The surface this nanobody covers is mostly helical, with a short loop joining two helical stretches. It belongs to a DUF2274 domain-containing protein from Alphaproteobacteria, and it offers small nonpolar side chains set among arginines and other polar groups. Every structure and binding outcome described here is a computational prediction, with no measurement behind it.

Target sequence: MAKLKISELPDEKPVKITVELPANVFRDLQTYAEAVGRHSDRPANDLGRLASAMVARFMATDRAFAKSKRTPALKAK

Starting nanobody: QLQLVETGGGLVKPGGSLRLSCVVSGFTVRNNFMAWVRQAPGKELEWVSTIMSYFDLRYYEDSVRGRFTISTDNAKNTLYLQMSSLKPEDTAVYYCARVGEGFPDDPDGFDPWGQGTQVTVSS

Predicted structure:
Amino acid sequence: MAKLKISELPDEKPVKITVELPANVFRDLQTYAEAVGRHSDRPANDLGRLASAMVARFMATDRAFAKSKRTPALKAK
Amino acid sequence: QLQLVETGGGLVKPGGSLRLSCVVSGFTVRNNFMAWVRQAPGKELEWVSTIMSYFDLRYYEDSVRGRFTISTDNAKNTLYLQMSSLKPEDTAVYYCARVGEGFPDDPDGFDPWGQGTQVTVSS
């Protein structure tokens, strides 16, 4: 189970946010997309979807964050 | 506990097909980049394919493109590799893994890994 019940997510509807990227970070994202795109099954994906997938990966694999979720007694809740 | 368990390997003749499965627990396959990597006898690890299914991102190593299809069943938290037109060169232990960091085609950043399943393509 995610640490949350399925009922706490509104029908798996995506949530949109607006972000600003530093110009150099945006250029790096473009370069990254080109590097992985040569192996892609389809034409290049839009950068927004790739960026969203990168955020999802960071949240899923960040060890410090994952550790804090497993130890509720450490939160001041 | 993060756990990945591969099944579906076996012996098949050239031109045949197999479907590998990787049942995952401890994290969701839908929201992660998930990969297949193989190691032939006496050779280094070779990345095969990666998927991030929520955003429909799929990547294939050139030698398997058109023959292999990576997919998921998100309700069962399971990763698949459908292999067709198998060749003796496809003989290897096949591992599933999560992409933890780095490029989705670079096994150095993959964590965790399954135990592997043997695929043998022989006459």

Residues are numbered sequentially along each chain, without an antibody numbering scheme. Each design is made from the running best, initially the starting nanobody, and compared with it.

The first design swaps asparagine 31 to leucine and asparagine 32 to tyrosine in the binder's CDR1 loop. The former grazes target Ala56, and the latter Ala60 and Thr61. Taken together, the swaps appear to disfavor binding in the prediction. No reliable placement on the target emerges, perhaps because this edge has little room for larger side chains.

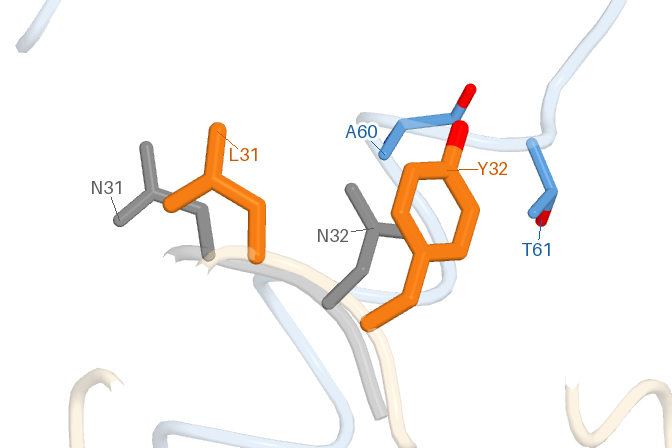
Asparagine 31 to leucine and asparagine 32 to tyrosine near target Ala60 and Thr61, with old side chains gray, new ones orange and target residues blue. In every panel, a dashed line is a polar contact in that particular model; the text follows the consensus of the predictions, so the two can differ.

Next come asparagine 31 to glycine and, in CDR3, glutamate 101 to aspartate. The original residues lightly touch target Ala56 and Arg57, respectively. The predicted annotation for this pair is affinity-reducing. The bound arrangement is uncertain, and such faint original contacts do not explain the loss.

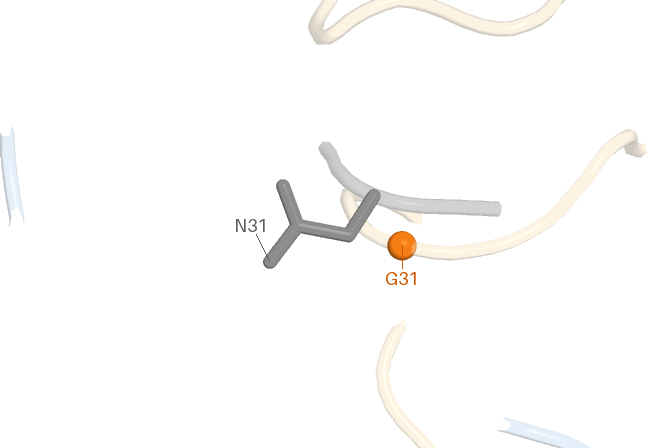
Asparagine 31 to glycine, with no target residue near enough to draw.

Glycine 102 to asparagine alters a CDR3 residue whose backbone hydrogen-bonds to target Tyr32 and Arg57. With this swap, predicted binding weakens sharply, and the complex cannot be modelled with confidence. Glycine allows close approaches and backbone angles that other residues resist, so a side chain here probably disrupts the geometry of those bonds.

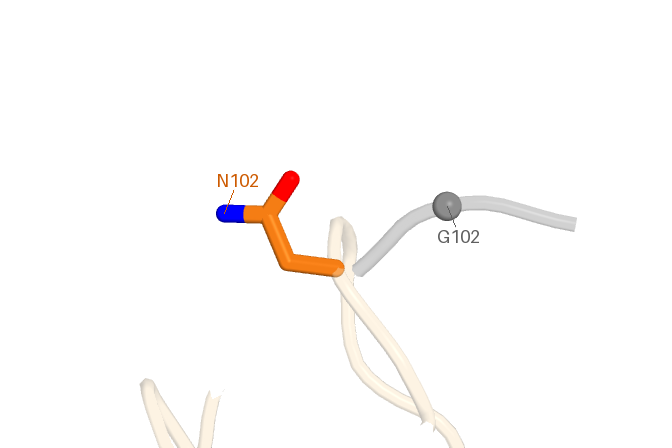
Glycine 102 to asparagine, overlaid on the earlier pose, with no target residue near enough to draw.

Another design pairs asparagine 32 to aspartate with tyrosine 54 to leucine in CDR2. The asparagine brushes target Ala60 and Thr61, and the tyrosine brushes Glu12 and Pro14. As a pair, the swaps are predicted to disfavor binding. No dependable pose shows whether the added charge or the missing ring matters more.

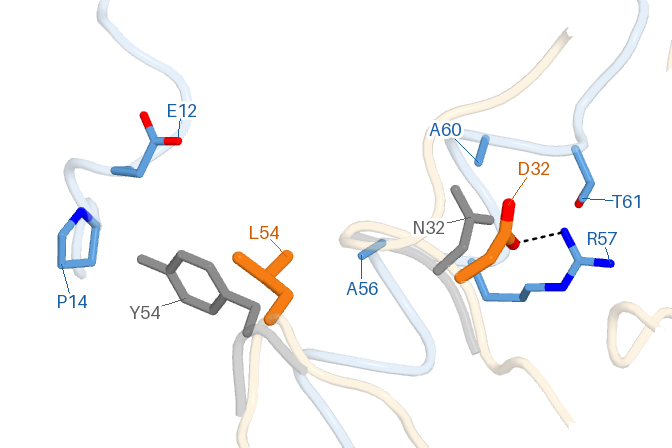
Asparagine 32 to aspartate and tyrosine 54 to leucine, with target Glu12, Pro14, Ala60 and Thr61.

Phenylalanine 55 to tyrosine and aspartate 56 to glutamate change neighbors in CDR2. The phenylalanine lies against target Arg49, Ser52 and Ala53 and has a backbone hydrogen bond to Arg49, while the aspartate forms a salt bridge with target Arg42. The computed verdict is strongly affinity-reducing, and the binder's position is unresolved. Both swaps are conservative, but each lengthens a side chain, which may be enough to spoil a close fit.

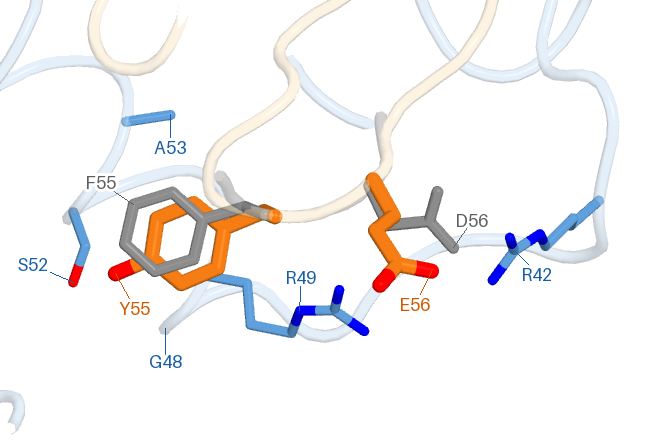
Phenylalanine 55 to tyrosine and aspartate 56 to glutamate, overlaid on the earlier pose beside target Arg42, Arg49, Ser52 and Ala53.

Arginine 30 to serine comes with phenylalanine 55 to alanine. The arginine, in CDR1, makes a salt bridge with target Glu12, and the phenylalanine covers the patch around target Ser52. With these swaps, modelled binding weakens. No trustworthy contacts can be read, though giving up a charge pair and a packing surface at once is a plausible cost.

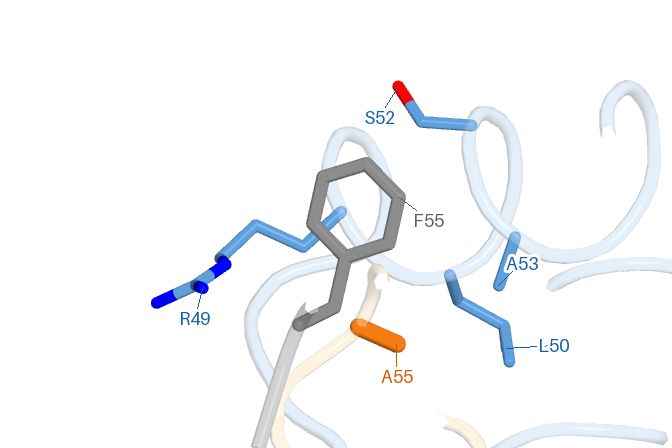
Phenylalanine 55 to alanine beside target Arg49, Leu50, Ser52 and Ala53.

Phenylalanine 55 to tyrosine returns, now with glycine 102 to aspartate. This involves both the ring next to target Arg49 and the backbone bonded to target Tyr32 and Arg57. Together, the swaps appear to disfavor binding heavily in the prediction, which finds no convincing pose. That fits a need for glycine at binder position 102, although the tyrosine has also appeared in another large loss.

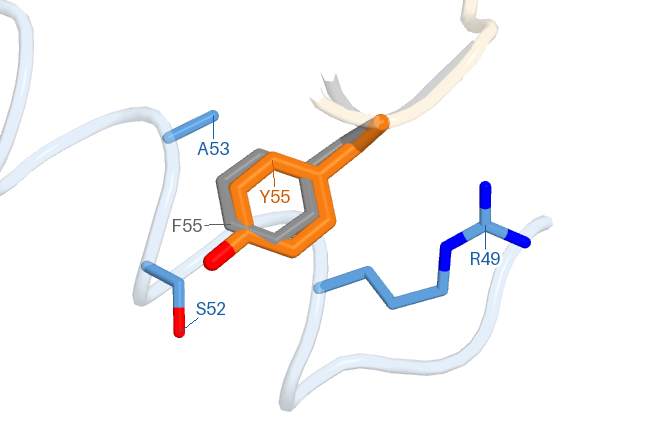
Phenylalanine 55 to tyrosine, overlaid on the earlier pose near target Arg49, Ser52 and Ala53.

The next design swaps phenylalanine 55 to tryptophan and phenylalanine 103 to valine. The first ring rests on target Arg49, Ser52 and Ala53, and the second, in CDR3, on Tyr32, Ala35 and Val36. The prediction marks the pair as affinity-reducing and leaves the docking unclear. Tryptophan may be too bulky for its patch, or valine too short to reach its own.

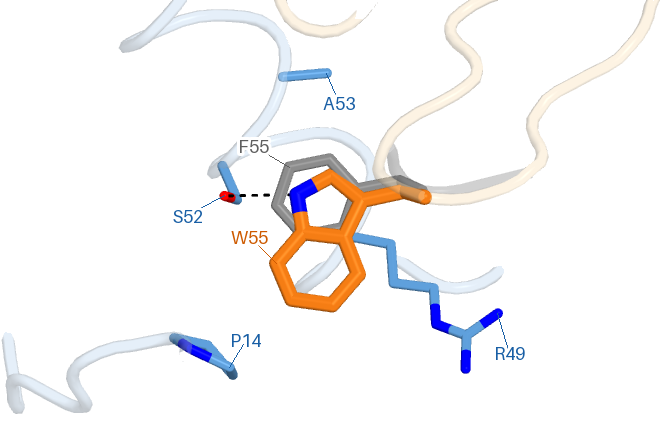
Phenylalanine 55 to tryptophan among target Pro14, Arg49, Ser52 and Ala53.

Asparagine 31 to glycine is now combined with tyrosine 54 to leucine. The asparagine skims target Ala56, and the tyrosine skims Glu12 and Pro14. With both swaps, predicted binding holds steady, and the running best stays. Both new residues lightly touch target Ala56, the glycine also reaching Arg57 and Ala60. Binder Asp56 gains a backbone hydrogen bond to target Arg49, while binder Phe55 stops packing on that arginine and binder Gly100 loses its bond to target Thr61. This tolerance suggests that the swaps' earlier partners, the aspartates at binder positions 101 and 32, were the costly changes.

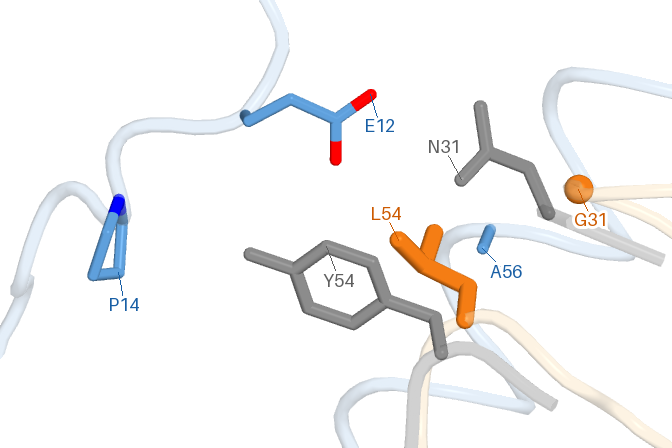
Asparagine 31 to glycine and tyrosine 54 to leucine, with target Glu12, Pro14 and Ala56.

Arginine 58 to glutamine changes a CDR2 residue that bonds backbone to backbone with target Asp41 and sits near the like charge of target Arg42. Taken on its own, the swap is predicted to disfavor binding, and no firm pose results. Relieving repulsion might be expected to help, so these contacts do not explain the outcome. One possibility is that the arginine's attraction to target Asp41 counts for more.

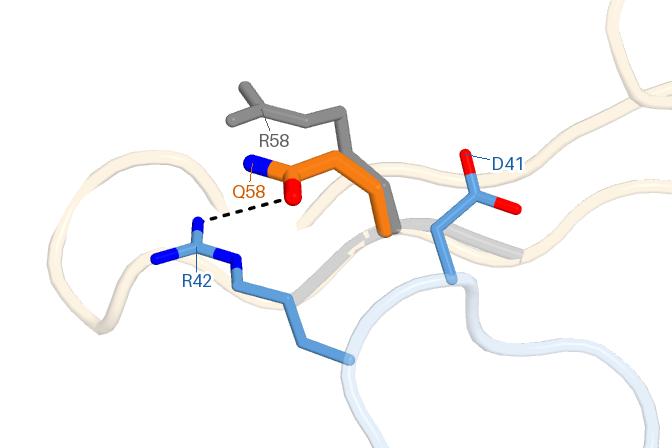
Arginine 58 to glutamine beside target Asp41 and Arg42.

Glycine 100 to tyrosine adds a ring where the CDR3 backbone hydrogen-bonds to target Thr61. Its computed annotation is affinity-neutral, and it is not carried forward. The tyrosine packs against Thr61 in place of that bond, binder Asp56 gains a backbone bond to target Arg49, and binder Arg58 settles against target Asp41. The exchange seems roughly even, suggesting that this glycine, unlike binder Gly102, has room beside it.

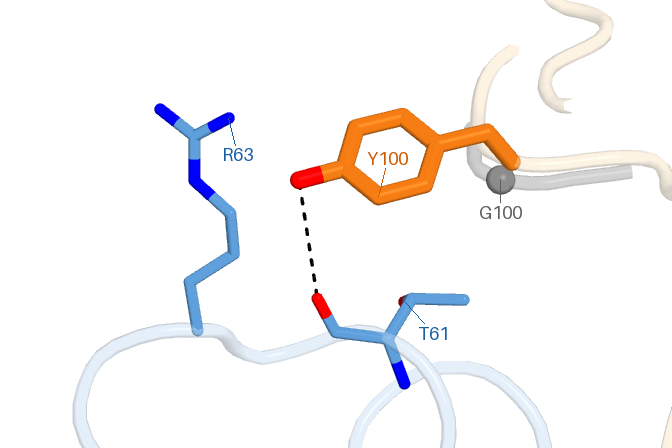
Glycine 100 to tyrosine near target Thr61 and Arg63.

Phenylalanine 55 to glutamine and phenylalanine 103 to leucine replace the ring on target Arg49, Ser52 and Ala53 and the ring on target Tyr32, Ala35 and Val36. With these swaps, predicted binding improves, and this design becomes the running best. Both new residues keep those packing partners. The glutamine adds a hydrogen bond to target Ser52, and the binder's framework Asp62 gains a salt bridge with target Arg38. Neither patch seems to need an aromatic ring: an amide can pair with the serine, and leucine still offers nonpolar surface. The credit cannot be divided between them.

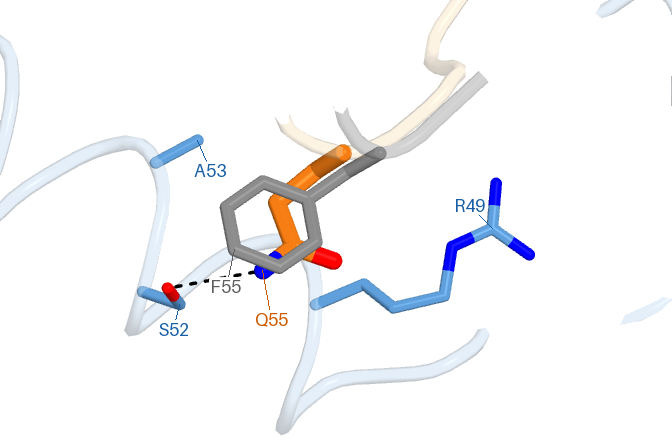
Phenylalanine 55 to glutamine against target Arg49, Ser52 and Ala53.

From there, glutamine 55 to alanine is paired with tyrosine 59 to tryptophan. The glutamine holds the bond to target Ser52, and the tyrosine, also in CDR2, lies on target Val36, His39 and Ser40. Taken together, the swaps appear to favor binding in the model, and both join the running best. Alanine keeps the packing and backbone bond with target Arg49, while tryptophan covers the same residues as the tyrosine did. Binder Tyr54 now hydrogen-bonds to target Ser52 and rests on Ala56, although binder Tyr60 loses a backbone bond to target His39 and binder Val99 eases off target Arg57. The larger ring may fill its site better, or alanine may let Tyr54 move in. Alanine's earlier poor showing could therefore reflect its partner swap or its different surroundings.

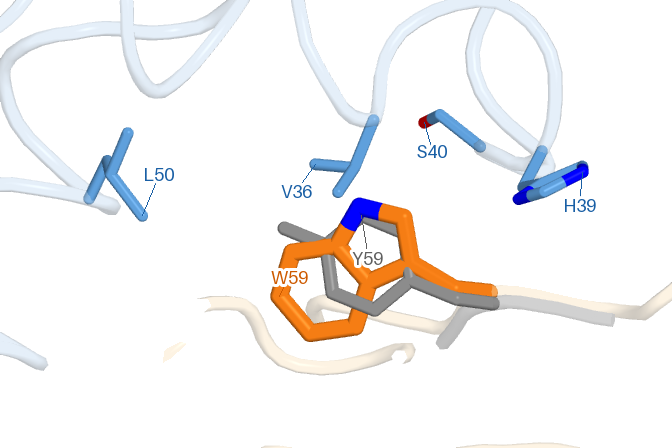
Tyrosine 59 to tryptophan among target Val36, His39, Ser40 and Leu50.

In CDR3, glutamate 101 to serine accompanies proline 104 to methionine. The glutamate just reaches target Arg57, while the proline sits against target Tyr32 and Val36. The predicted annotation is strongly affinity-reducing, with no credible complex to inspect. Proline's rigid ring may hold the loop in shape, but a role for the glutamate cannot be excluded.

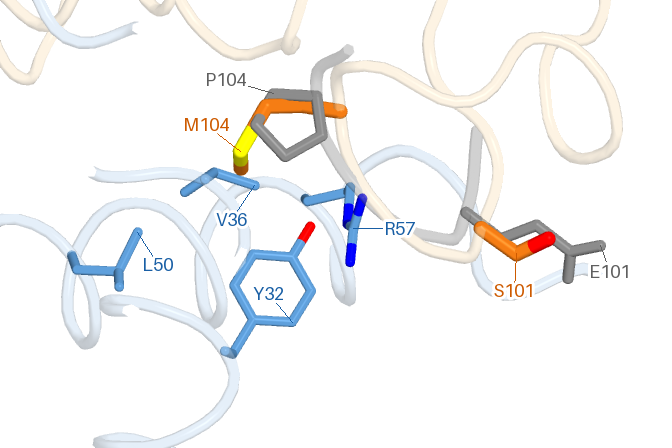
Proline 104 to methionine and glutamate 101 to serine, with target Tyr32, Val36, Leu50 and Arg57.

Arginine 30 to lysine and valine 99 to tyrosine alter residues with only glancing contacts in the running best, the former with target Asp11 and Glu12 and the latter with Arg57. With this pair, computed binding weakens greatly, and the pose becomes uncertain. Lysine keeps the charge, so crowding by the tyrosine in CDR3 is a tempting explanation, but neither swap is tested alone.

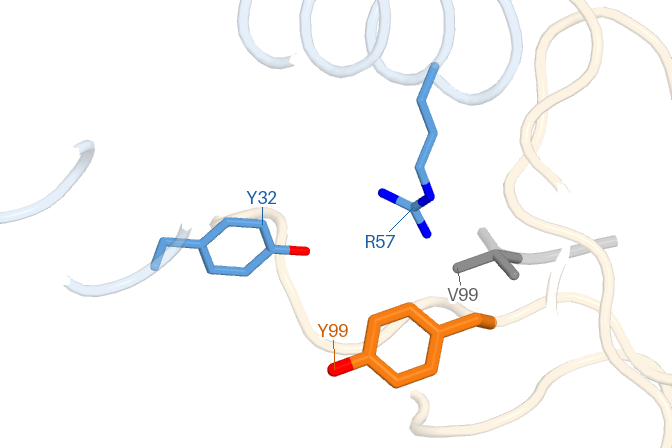
Valine 99 to tyrosine near target Tyr32 and Arg57.

Tyrosine 54 to leucine is now joined by leucine 103 to phenylalanine. Here the tyrosine bonds to target Ser52 and packs against it and Ala56, while the leucine meets target Tyr32, Ala35 and Val36. Jointly, the swaps are predicted to disfavor binding. The restored phenylalanine keeps the same partners, but binder Leu54 only grazes target Ser52. Losing the tyrosine's hydrogen bonds is a likely cause, which would explain why the same swap was tolerated in a design where there were none to lose.

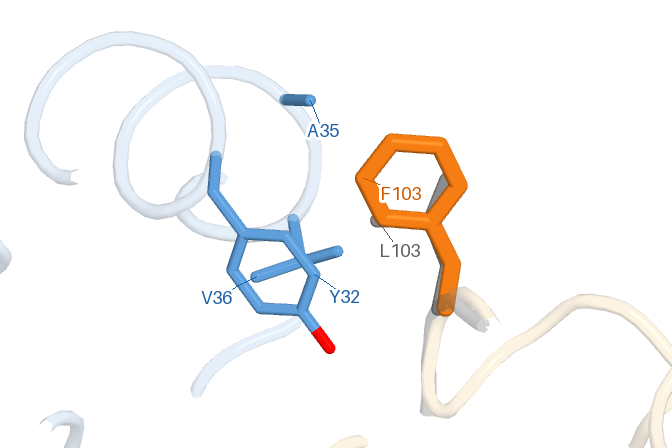
Leucine 103 to phenylalanine against target Tyr32, Ala35 and Val36.

Another design swaps asparagine 32 to serine and leucine 57 to histidine. The asparagine lies at the fringe of target Ala60 and Thr61, and the leucine, in CDR2, nestles against target Arg49 and Leu50. The prediction labels the pair strongly affinity-reducing and gives no secure placement. A polar ring may suit that leucine's packing site poorly, though every design that changes binder Asn32 has also fared worse.

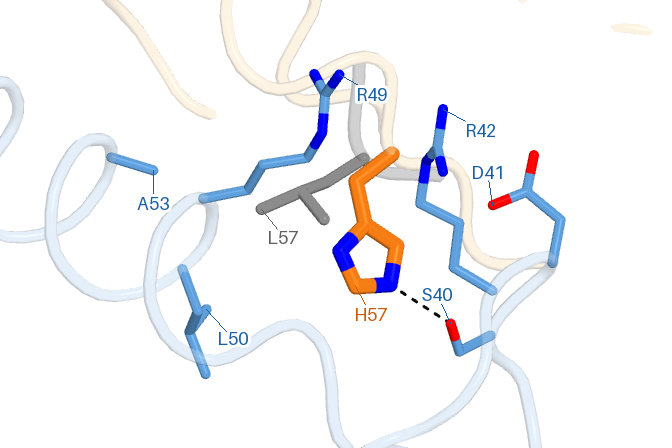
Leucine 57 to histidine among target Ser40, Asp41, Arg42, Arg49, Leu50 and Ala53.

Aspartate 105 to asparagine removes the charge from a CDR3 residue that packs against target Val36 and hydrogen-bonds to His39. With this swap, predicted binding improves, giving a new running best. The asparagine touches both residues only lightly. Binder Tyr60 regains its backbone bond to target His39, while binder Asp56 loses one to target Arg42. The direct contacts do not explain the gain, but a neutral amide may cost less to shield from water beside a valine.

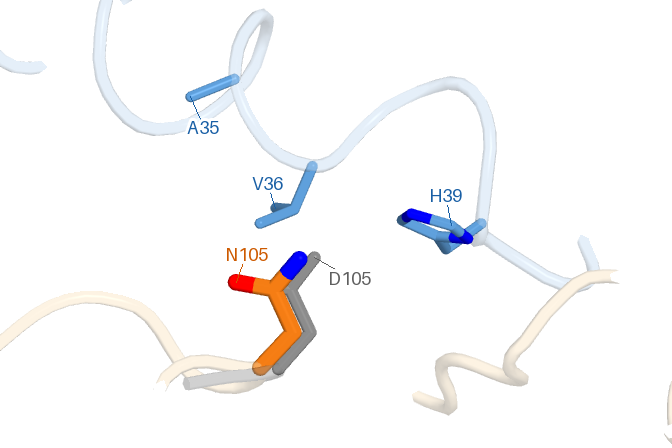
Aspartate 105 to asparagine near target Ala35, Val36 and His39.

This design is the best overall and is predicted to bind far better than the start. Its net swaps are phenylalanine 55 to alanine, tyrosine 59 to tryptophan, phenylalanine 103 to leucine and aspartate 105 to asparagine.

Final nanobody: QLQLVETGGGLVKPGGSLRLSCVVSGFTVRNNFMAWVRQAPGKELEWVSTIMSYADLRWYEDSVRGRFTISTDNAKNTLYLQMSSLKPEDTAVYYCARVGEGLPNDPDGFDPWGQGTQVTVSS

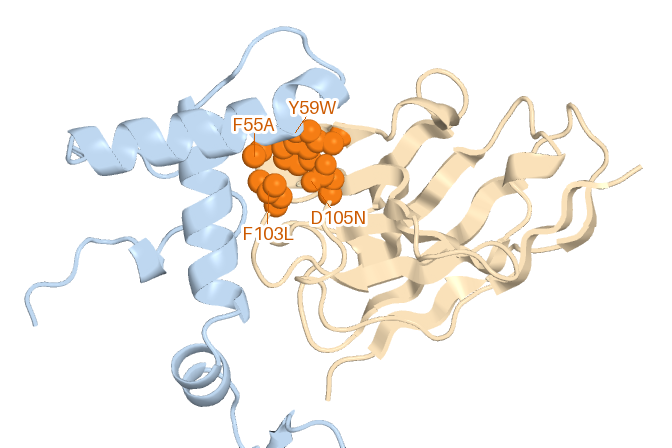
The whole final complex, with the target pale blue, the binder pale orange and side chains that differ from the start as orange spheres.

Against this target, the predictions favor an interface carried mainly by CDR2 and CDR3. In CDR3, they favor Gly102 for backbone bonds to target Tyr32 and Arg57, nonpolar Leu103 and Pro104 over target Tyr32 and Val36, and a neutral amide at position 105. In CDR2, they favor Tyr54 bonding to target Ser52, a small residue at 55, nonpolar Leu57 against target Arg49 and Leu50, and a broad aromatic at 59 over target Val36, His39 and Ser40. Around the target's loop, binder Asp56, Arg58 and Asp62 pair with the opposite charges of target Arg42, Asp41 and Arg38, respectively, while the binder's framework Trp47, Tyr60 and Arg65 gather at target His39.

The predictions most directly discourage adding a side chain at binder position 102 or trading Arg58 for glutamine. With less certainty, because the swaps come in pairs, they also discourage larger rings at 55, bulk at 99, a polar ring at 57, and replacing the binder's Arg30, Asn32, Glu101 or Pro104.